Biochemist: Our starting design is an antibody Fv against an archaeal thioredoxin family protein.

Target: MTKPKVTVFTMPQCPKCPAAKELVKQVGESLDIDIEEVDIKEDMVKGLQFGVASTPSVAVNEKLISRGEVPDREELIAQIKRAIG

Starting design: VH: DVQLQESGPSLVKPSQTLSLTCSVTGDSILVAALSWIRKFPGNRLEYMGYVDKDGDTLYNPSLKSRISITRDTSKNQYYLDLNSVTTEDTATYYCANAFLLYWGQGTLVTVSA VL: DIVLTQSPATLSVTPGNSVSLSCRASQSVYEALHWYQQKSHESPRLLIKFASELLSGIPSRFSGSGSGTDFTLSINSVETEDFGMYFCQQIMDLPWTFGGGTKLEIK

Predicted complex (target, then binder):
Amino acid sequence: MTKPKVTVFTMPQCPKCPAAKELVKQVGESLDIDIEEVDIKEDMVKGLQFGVASTPSVAVNEKLISRGEVPDREELIAQIKRAIG
Amino acid sequence: DVQLQESGPSLVKPSQTLSLTCSVTGDSILVAALSWIRKFPGNRLEYMGYVDKDGDTLYNPSLKSRISITRDTSKNQYYLDLNSVTTEDTATYYCANAFLLYWGQGTLVTVSA
Amino acid sequence: DIVLTQSPATLSVTPGNSVSLSCRASQSVYEALHWYQQKSHESPRLLIKFASELLSGIPSRFSGSGSGTDFTLSINSVETEDFGMYFCQQIMDLPWTFGGGTKLEIK
């Protein structure tokens, strides 16, 4: 029984990043998840480890599900539910 | 620490396919996505594209359907194929990780009849 | 594509003097701009990420500033090992693009 971690990768003044953070926050209000925000300016190594090439990027556990765009809400929920075991 | 090294032919004839390999040694987790970049004579740099850890690619539209970037995770190798080359594809080719922090040494490829 | 225009194309300087290199973007890249140094027969080396953040191991005489469309790389008291090419790169939108470079050479 593991609690999924959802990581949002951002950079300063990224135009789509606020929407990605808000979506993940909203999903976290209904699903039991840990949320982490990683600013790749502050922690570029973690971005490299996840293979982040653009922002926003969103990962569920260690799998990027969205690259350079706000993820689809239903796809994010599906990926989180797939990670709950 | 991670090291990247390009390899492949240094001379390719026009209309052929240019094929290069990038070998990754060391802490390969730092190269979860790999990019190819080239530097033309005259010092112009061009970002060619990347392949990520899930095998998804994104290519510079200027290269359109001529480019293919692939990977072999069991060998920690990444490949660049550029089809139908002309002399304008003469450049030093580099592989690099996602944010271009770690670069290979570069390999000069000359396209000449 | 976002076009980055670097000026000047060549900058001649006596060691010990300070210089500034310009990079201008055709549209806003916010802070998503990197600076690279490339010496003869070497690969590019990342100096500054996100306009102003100096990479570990890069001498403090290097600094970056700017946001939006107008960016500057400054070298305070140029040393002989600093001569070479300097490139800016935007990481705001794919494809990532590079400036045409500034050659820093000894006066």
């Amino acid at each position: 029984m593991t609690k999924p971690k959802v990581t949002v990768f951002t950079m300063p003044q990224c135009p789509k990043c606020p929407a990605a953070k808000e979506l993940v926050k909203q999903v976290g209000e209904s699903l039991d998840i840990d949320i982490e925000e990683v600013d790749i300016k502050e922690d570029m190594v973690k971005g490299l480890q996840f293979g982040v090439a653009s922002t926003p990027s969103v990962a569920v556990n260690e799998k990027l599900i969205s690259r350079g765009e706000v993820p689809d809400r239903e796809e994010l929920i599906a990926q989180i539910k797939r990670a709950i075991g | 620490d991670v090291q990247l090294q390009e390899s492949g032919p240094s001379l390719v004839k026009p209309s052929q396919t240019l094929s290069l390999t990038c070998s990754v040694t060391g802490d390969s987790i730092l190269v979860a996505a790999l990019s190819w970049i080239r530097k033309f004579p005259g010092n112009r740099l061009e970002y060619m594209g990347y392949v990520d850890k899930d095998g998804d690619t994104l290519y510079n539209p200027s290269l359109k359907s001529r480019i293919s970037i692939t990977r072999d995770t069991s060998k920690n190798q990444y490949y660049l194929d550029l089809n139908s080359v002309t002399t304008e594809d003469t450049a030093t080719y580099y592989c690099a990780n996602a944010f271009l922090l770690y670069w290979g040494q570069g390999t000069l490829v000359t396209v000449s009849a | 594509d976002i076009v980055l225009t670097q000026s000047p194309a060549t900058l001649s300087v006596t060691p010990g003097n300070s210089v500034s290199l310009s990079c201008r973007a055709s549209q806003s890249v916010y802070e998503a701009l990197h600076w690279y140094q490339q010496k003869s027969h070497e690969s590019p080396r990342l100096l500054i990420k996100f306009a102003s953040e100096l990479l570990s191991g890069i001498p403090s005489r290097f600094s970056g500033s700017g946001s939006g469309t107008d960016f500057t790389l400054s070298i305070n008291s140029v040393e002989t090992e600093d001569f070479g090419m300097y490139f800016c790169q935007q990481i705001m939108d794919l494809p990532w693009t590079f400036g045409g470079g500034t050659k820093l050479e000894i006066k």

How does it sit?

Structural biologist: The structures and binding outcomes we discuss are all computed, not measured. Numbering runs sequentially along each chain; H: and L: mark the heavy and light chains, and target residues have no prefix.

H:F99 lies against a hydrophobic patch of I40, M44, L48, V52 and A53. L:F50 covers M11, I40 and K41, while L:Y30 meets the loop carrying Q13 and P15. H:D52 and H:D56 form salt bridges with R67, and L:E31 with K41. We compare each step with the working design, the best so far.

Biochemist: H:N97 only grazes L48. By your best estimate, does H:N97R strengthen, weaken or preserve binding?

Structural biologist: Preserves it, by this estimate. The arginine finds no steady partner, and contacts gained elsewhere may offset others lost. We keep the starting design.

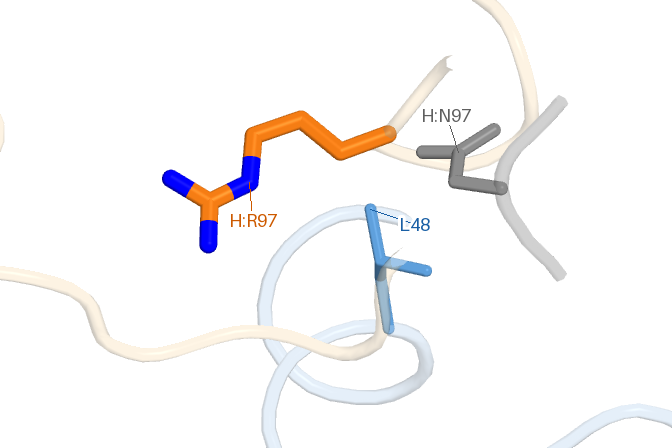
H:N97R near L48, with the old side chain gray, the new one orange and the target blue. These views use one predicted model apiece and draw its polar contacts as dashes; a bond that most other predictions lack is treated as absent in the text.

Biochemist: L:E31 touches Q13 and pairs with K41. Does L:E31S push affinity up or down?

Structural biologist: Neither direction, the prediction suggests, so we leave it out. Serine merely brushes P12. The lost salt bridge seems dispensable, perhaps because water competes for such surface charges.

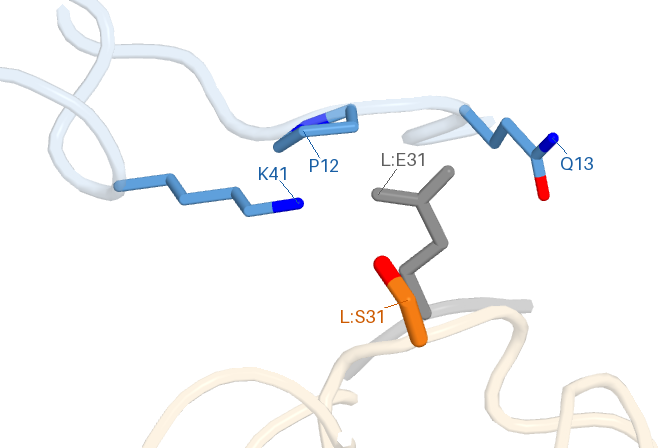
L:E31S with P12, Q13 and K41.

Biochemist: Should I expect H:F99R, replacing the ring on the hydrophobic patch, to leave binding intact or change it?

Structural biologist: Change it, for the worse, in the prediction. The variant cannot be placed reliably, so there are no contacts to read, but burying a charge among nonpolar side chains is probably costly.

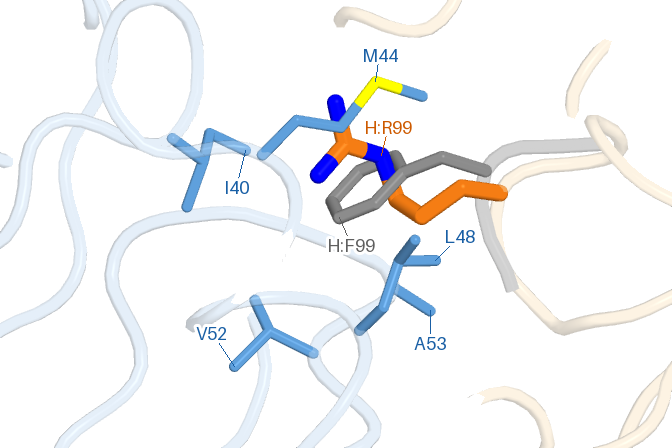
H:F99R with I40, M44, L48, V52 and A53.

Biochemist: H:D56 pairs with R67, and L:E53 rests against K41. Is H:D56V/L:E53Q a poorer binder than the working design?

Structural biologist: No, it is predicted to bind better, and becomes the working design. Valine lies against R67, and glutamine stays on K41. Shedding acids may lower the cost of stripping water from the interface, though neither mutation can be credited alone.

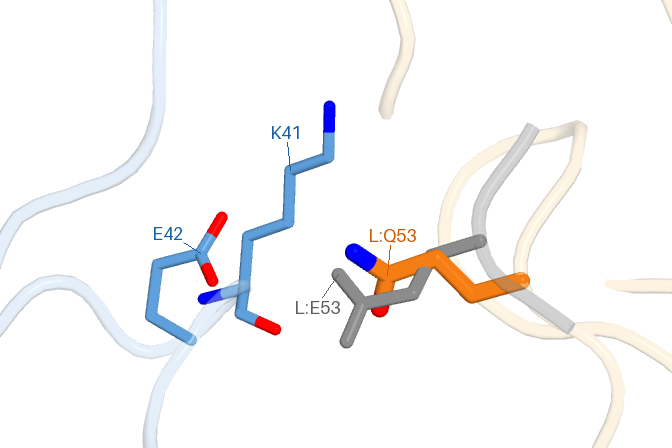
L:E53Q with K41 and E42.

Biochemist: H:F99 now also reaches G47, and H:L101 touches M44. Would dropping H:F99L/H:L101I from the panel mean missing a better binder?

Structural biologist: No, drop it; predicted binding declines. Isoleucine adds L48, but the leucine loses G47 and V52, and L:K49 loses its hydrogen bond to the K41 backbone. Leucine may cover the patch less fully than a ring.

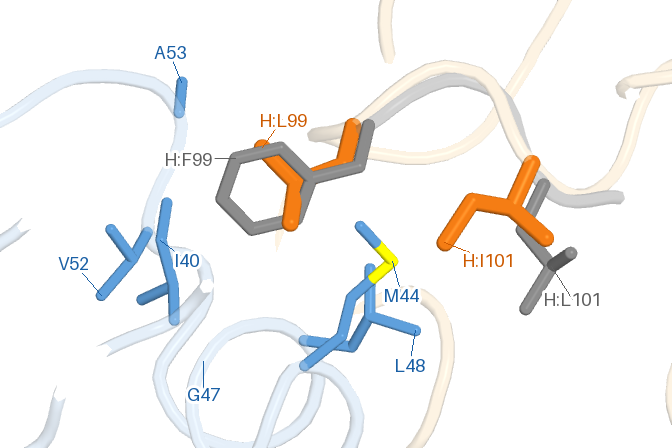
H:F99L/H:L101I with I40, M44, G47, L48, V52 and A53.

Biochemist: L:F50 covers M11, I40 and K41, while L:I91 skims M11. What would you expect from L:F50R/L:I91M?

Structural biologist: Expect much weaker binding, with no trustworthy placement on the target. Arginine would bring a positive charge beside K41 and onto nonpolar surface, a plausible cause, although the methionine could contribute.

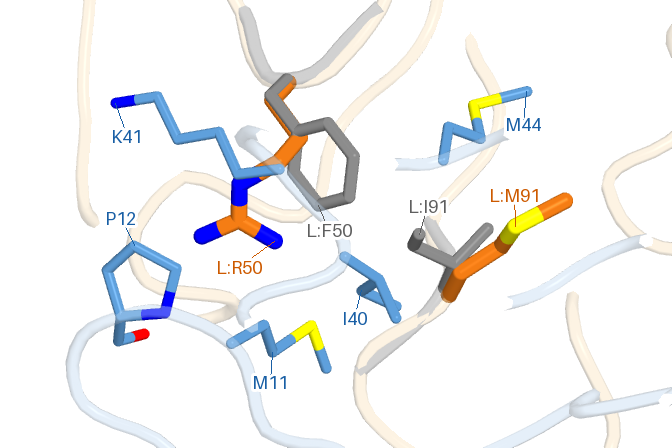
L:F50R/L:I91M laid onto the earlier design's pose, with M11, P12, I40, K41 and M44.

Biochemist: H:A33 sits against G51. What is your estimate for H:A33L?

Structural biologist: It strengthens binding greatly, by this estimate, and we carry it forward. Leucine spans G51 and A53, probably filling room that these tiny target residues leave open. L:F50 also gains M44 and L:L94 gains A53, though some other contacts loosen, including H:F99 with L48.

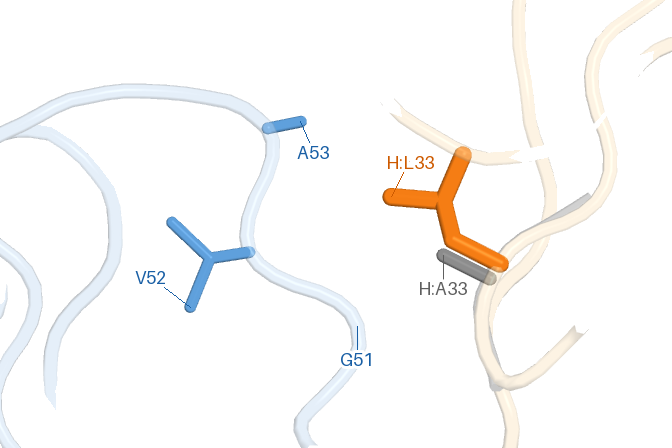
H:A33L with G51, V52 and A53.

Biochemist: L:F50 now covers M11, I40, K41 and M44, and L:W96 touches A53. Does L:F50Q/L:W96M move affinity up or down?

Structural biologist: Far down, as modelled. Glutamine keeps only K41, methionine hardly reaches A53, and L:L94 loses A53. Lost nonpolar coverage is the likely cause, but either mutation could be responsible.

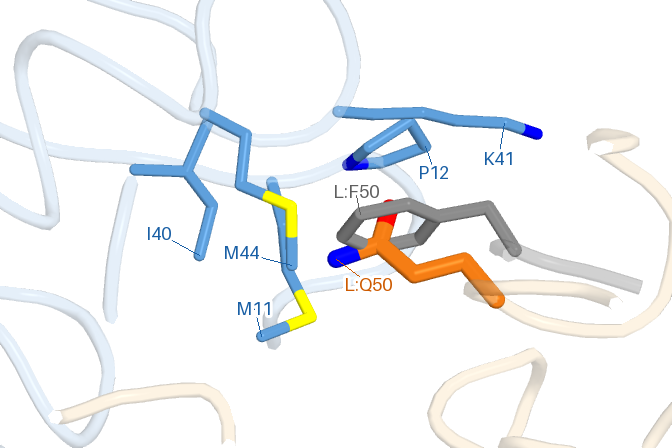
L:F50Q with M11, P12, I40, K41 and M44.

Biochemist: H:F99 contacts I40, M44, V52 and A53, the last shared with L:W96. Should H:F99L/L:W96R leave binding intact?

Structural biologist: No, the predicted change is for the worse. Arginine hydrogen-bonds to the A53 backbone, but leucine trades V52 and A53 for L48, and L:F50 loses M44. The new bond apparently cannot repay the lost packing.

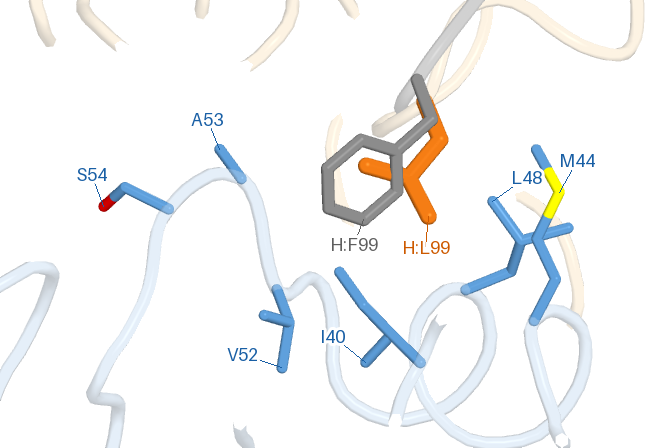
H:F99L with I40, M44, L48, V52, A53 and S54.

Biochemist: H:F99L/L:E31Y replaces that same phenylalanine and the glutamate paired with K41. Is it a poorer binder?

Structural biologist: Yes, far poorer in the prediction. Leucine holds just M44 and L48, and tyrosine lies against Q13. Since serine was tolerated at L:31, I suspect thinner patch coverage or tyrosine's bulk more than the missing salt bridge.

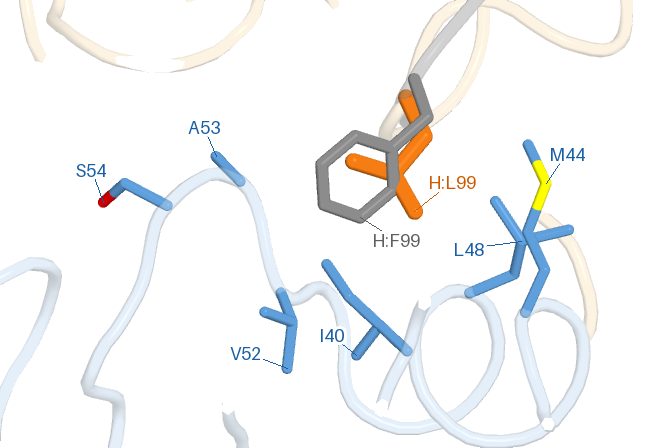
H:F99L beside I40, M44, L48, V52, A53 and S54.

Biochemist: H:I29 lightly brushes L48 and Q49, and L:Y30 meets Q13 and P15. Would skipping H:I29S/L:Y30F mean missing a better binder?

Structural biologist: Yes, keep it; it is predicted to bind better and is our new working design. Both residues retain their predecessors' contacts, so these explain neither the gain nor which mutation supplies it.

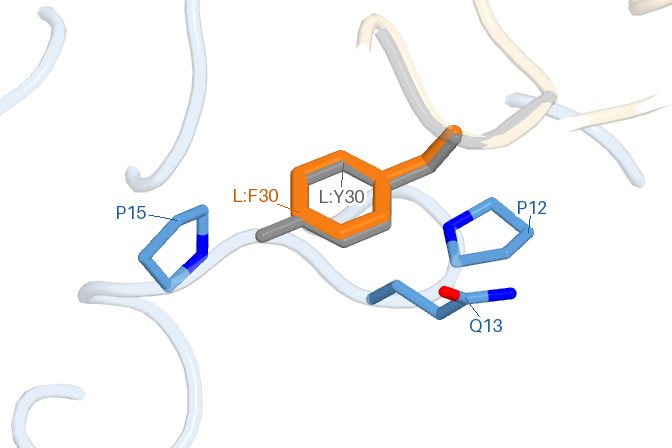
L:Y30F with P12, Q13 and P15.

Biochemist: H:A32 touches Q49, and H:F99 still covers I40, M44, V52 and A53. What would you expect from H:A32G/H:F99L?

Structural biologist: Expect weaker binding, likely. Glycine makes a backbone-to-backbone hydrogen bond with L48, but leucine contacts only M44 and L48. L:F50 loses M44 and L:L94 loses A53, suggesting a looser hydrophobic core.

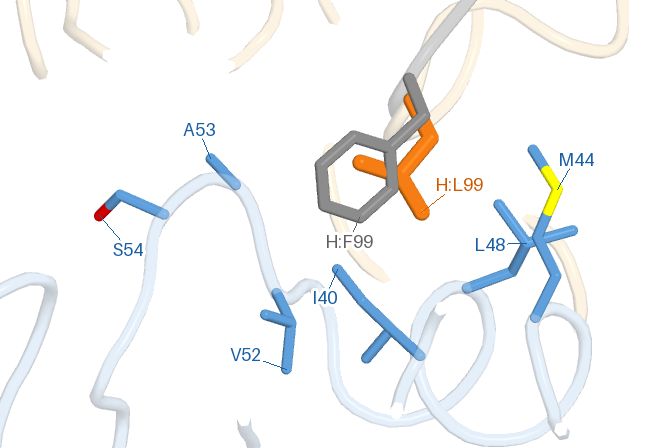
H:F99L against I40, M44, L48, V52, A53 and S54.

Biochemist: H:A32G/L:M92H changes that alanine on Q49 and the methionine on P15. Does it strengthen, weaken or preserve binding?

Structural biologist: Preserves it, by this estimate, so the working design stands. Glycine again bonds to L48, while histidine scarcely reaches P15. That hints that H:F99L caused the previous decline, although the present mutations might cancel each other.

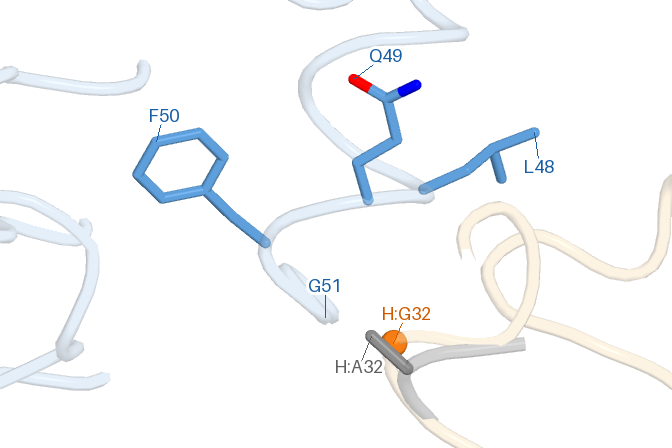
H:A32G with L48, Q49, F50 and G51.

Biochemist: H:Y50 rests on A53. Which way does H:Y50W push affinity?

Structural biologist: Sharply down, in the model. Tryptophan still touches A53, but L:L94 loses that residue and L:F50 loses M44. The larger ring probably crowds this spot and shifts the fit of the light chain.

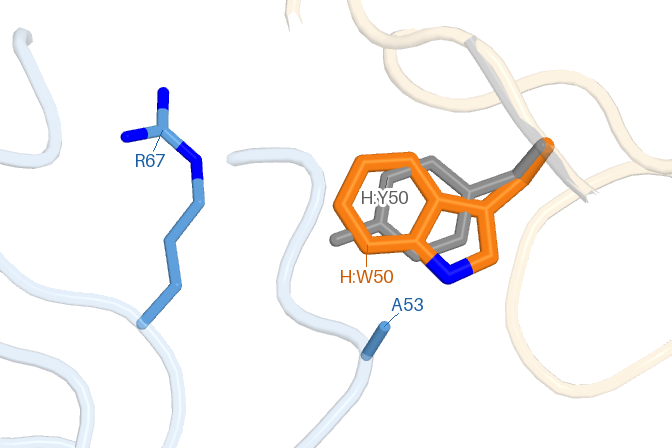
H:Y50W with A53 and R67.

Biochemist: H:F99L/L:W96H replaces the ring on the patch and the tryptophan on A53. Should I expect binding to change?

Structural biologist: It should stay intact, as computed, and we do not adopt the pair. Histidine hydrogen-bonds to the A53 backbone, and leucine reaches I40, M44, L48 and A53. Arginine made that bond too, so histidine's compact, largely neutral ring may simply accommodate the leucine better.

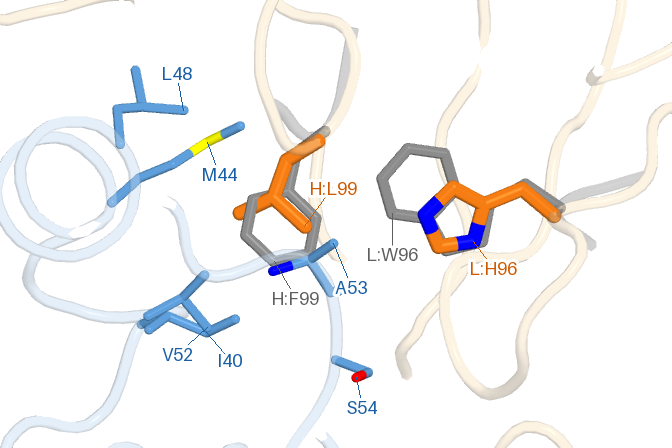
H:F99L/L:W96H with I40, M44, L48, V52, A53 and S54.

Biochemist: H:D54 now pairs with R67, and H:A98 grazes L48 and V52. Is H:D54F/H:A98G a poorer binder?

Structural biologist: No, a predicted equivalent, so nothing carries forward. Phenylalanine leans on K63, glycine skims L48, and H:K53 moves its hydrogen bond from the backbone of E62 to that of Q49. New packing may offset the lost salt bridge.

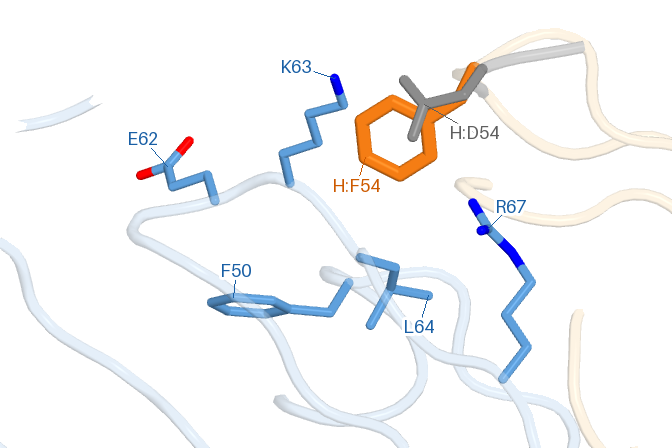
H:D54F with F50, E62, K63, L64 and R67.

Biochemist: H:D52 also pairs with R67, and H:L101 is just within reach of L48. Would I miss a better binder by dropping H:D52E/H:L101R?

Structural biologist: No, drop it; computed binding declines. Glutamate keeps the salt bridge and arginine lies along M44 and L48, but H:K53 loses the target's F50 and E62. The longer acid may displace its neighbor, or the arginine's charge may suit the patch poorly.

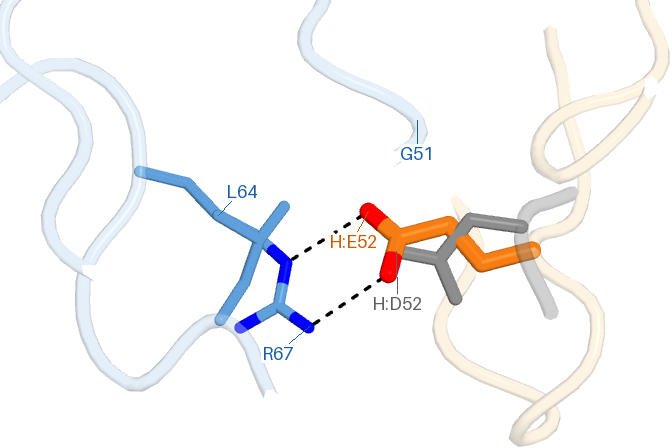
H:D52E with G51, L64 and R67.

Biochemist: What would you expect from L:F50I, replacing the ring over M11, I40, K41 and M44?

Structural biologist: Expect weaker binding, probably. Isoleucine keeps M11, I40 and K41, and its backbone hydrogen-bonds to K41, but it misses M44. H:Y50 and L:L94 also lose A53. Hydrophobicity alone seems insufficient without the ring's reach.

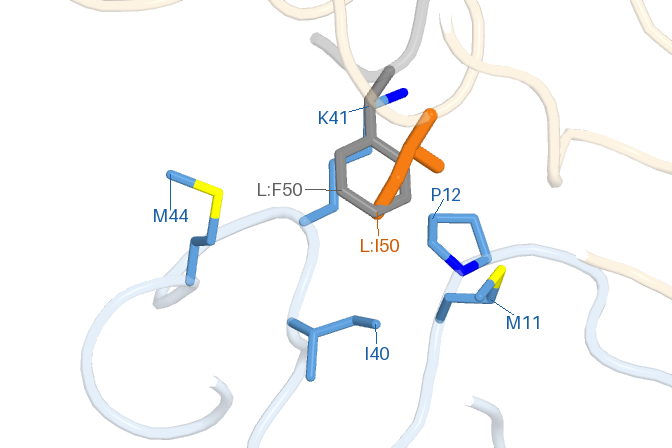
L:F50I with M11, P12, I40, K41 and M44.

Biochemist: Which design comes out best overall?

Structural biologist: The one carrying H:I29S/H:A33L/H:D56V/L:Y30F/L:E53Q. It is predicted to bind far better than the start, with a confidently modelled interface.

Final design: VH: DVQLQESGPSLVKPSQTLSLTCSVTGDSSLVALLSWIRKFPGNRLEYMGYVDKDGVTLYNPSLKSRISITRDTSKNQYYLDLNSVTTEDTATYYCANAFLLYWGQGTLVTVSA VL: DIVLTQSPATLSVTPGNSVSLSCRASQSVFEALHWYQQKSHESPRLLIKFASQLLSGIPSRFSGSGSGTDFTLSINSVETEDFGMYFCQQIMDLPWTFGGGTKLEIK

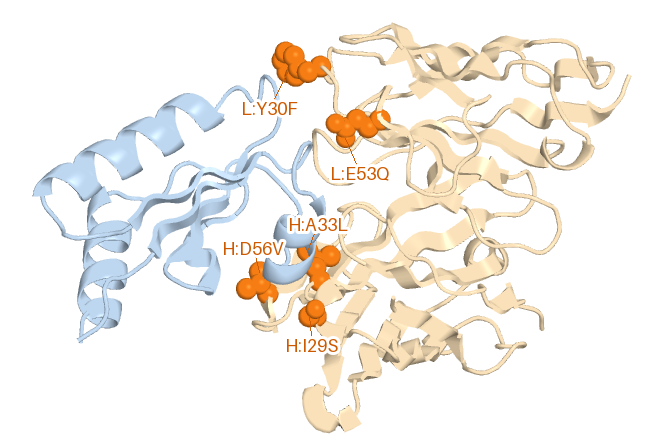
The final complex, with the target pale blue, the binder pale orange and side chains that differ from the start as orange spheres.

Biochemist: So what does this target want from a binder?

Structural biologist: The predictions favor closely fitted nonpolar coverage: phenylalanine at L:50 over M11, I40, K41 and M44, and at H:99 over I40, M44, V52 and A53. Leucine at H:99 holds level only alongside L:W96H. Around G51 and A53, they favor leucine over alanine at H:33 and tyrosine over tryptophan at H:50, with L:L94 and L:W96 completing the packing.

Charge pairing appears more negotiable. The best design keeps H:D52 and H:D54 on R67 and phenylalanine at L:30 on Q13 and P15, while neutral residues at H:56 and L:53 are favored as a pair, and L:31 tolerates serine.

The predictions argue against arginine at H:99, extra bulk at H:50, and giving up the ring at L:50. Above all, they favor designs that keep the hydrophobic patch covered, since a new hydrogen bond seldom appears to make up for lost packing.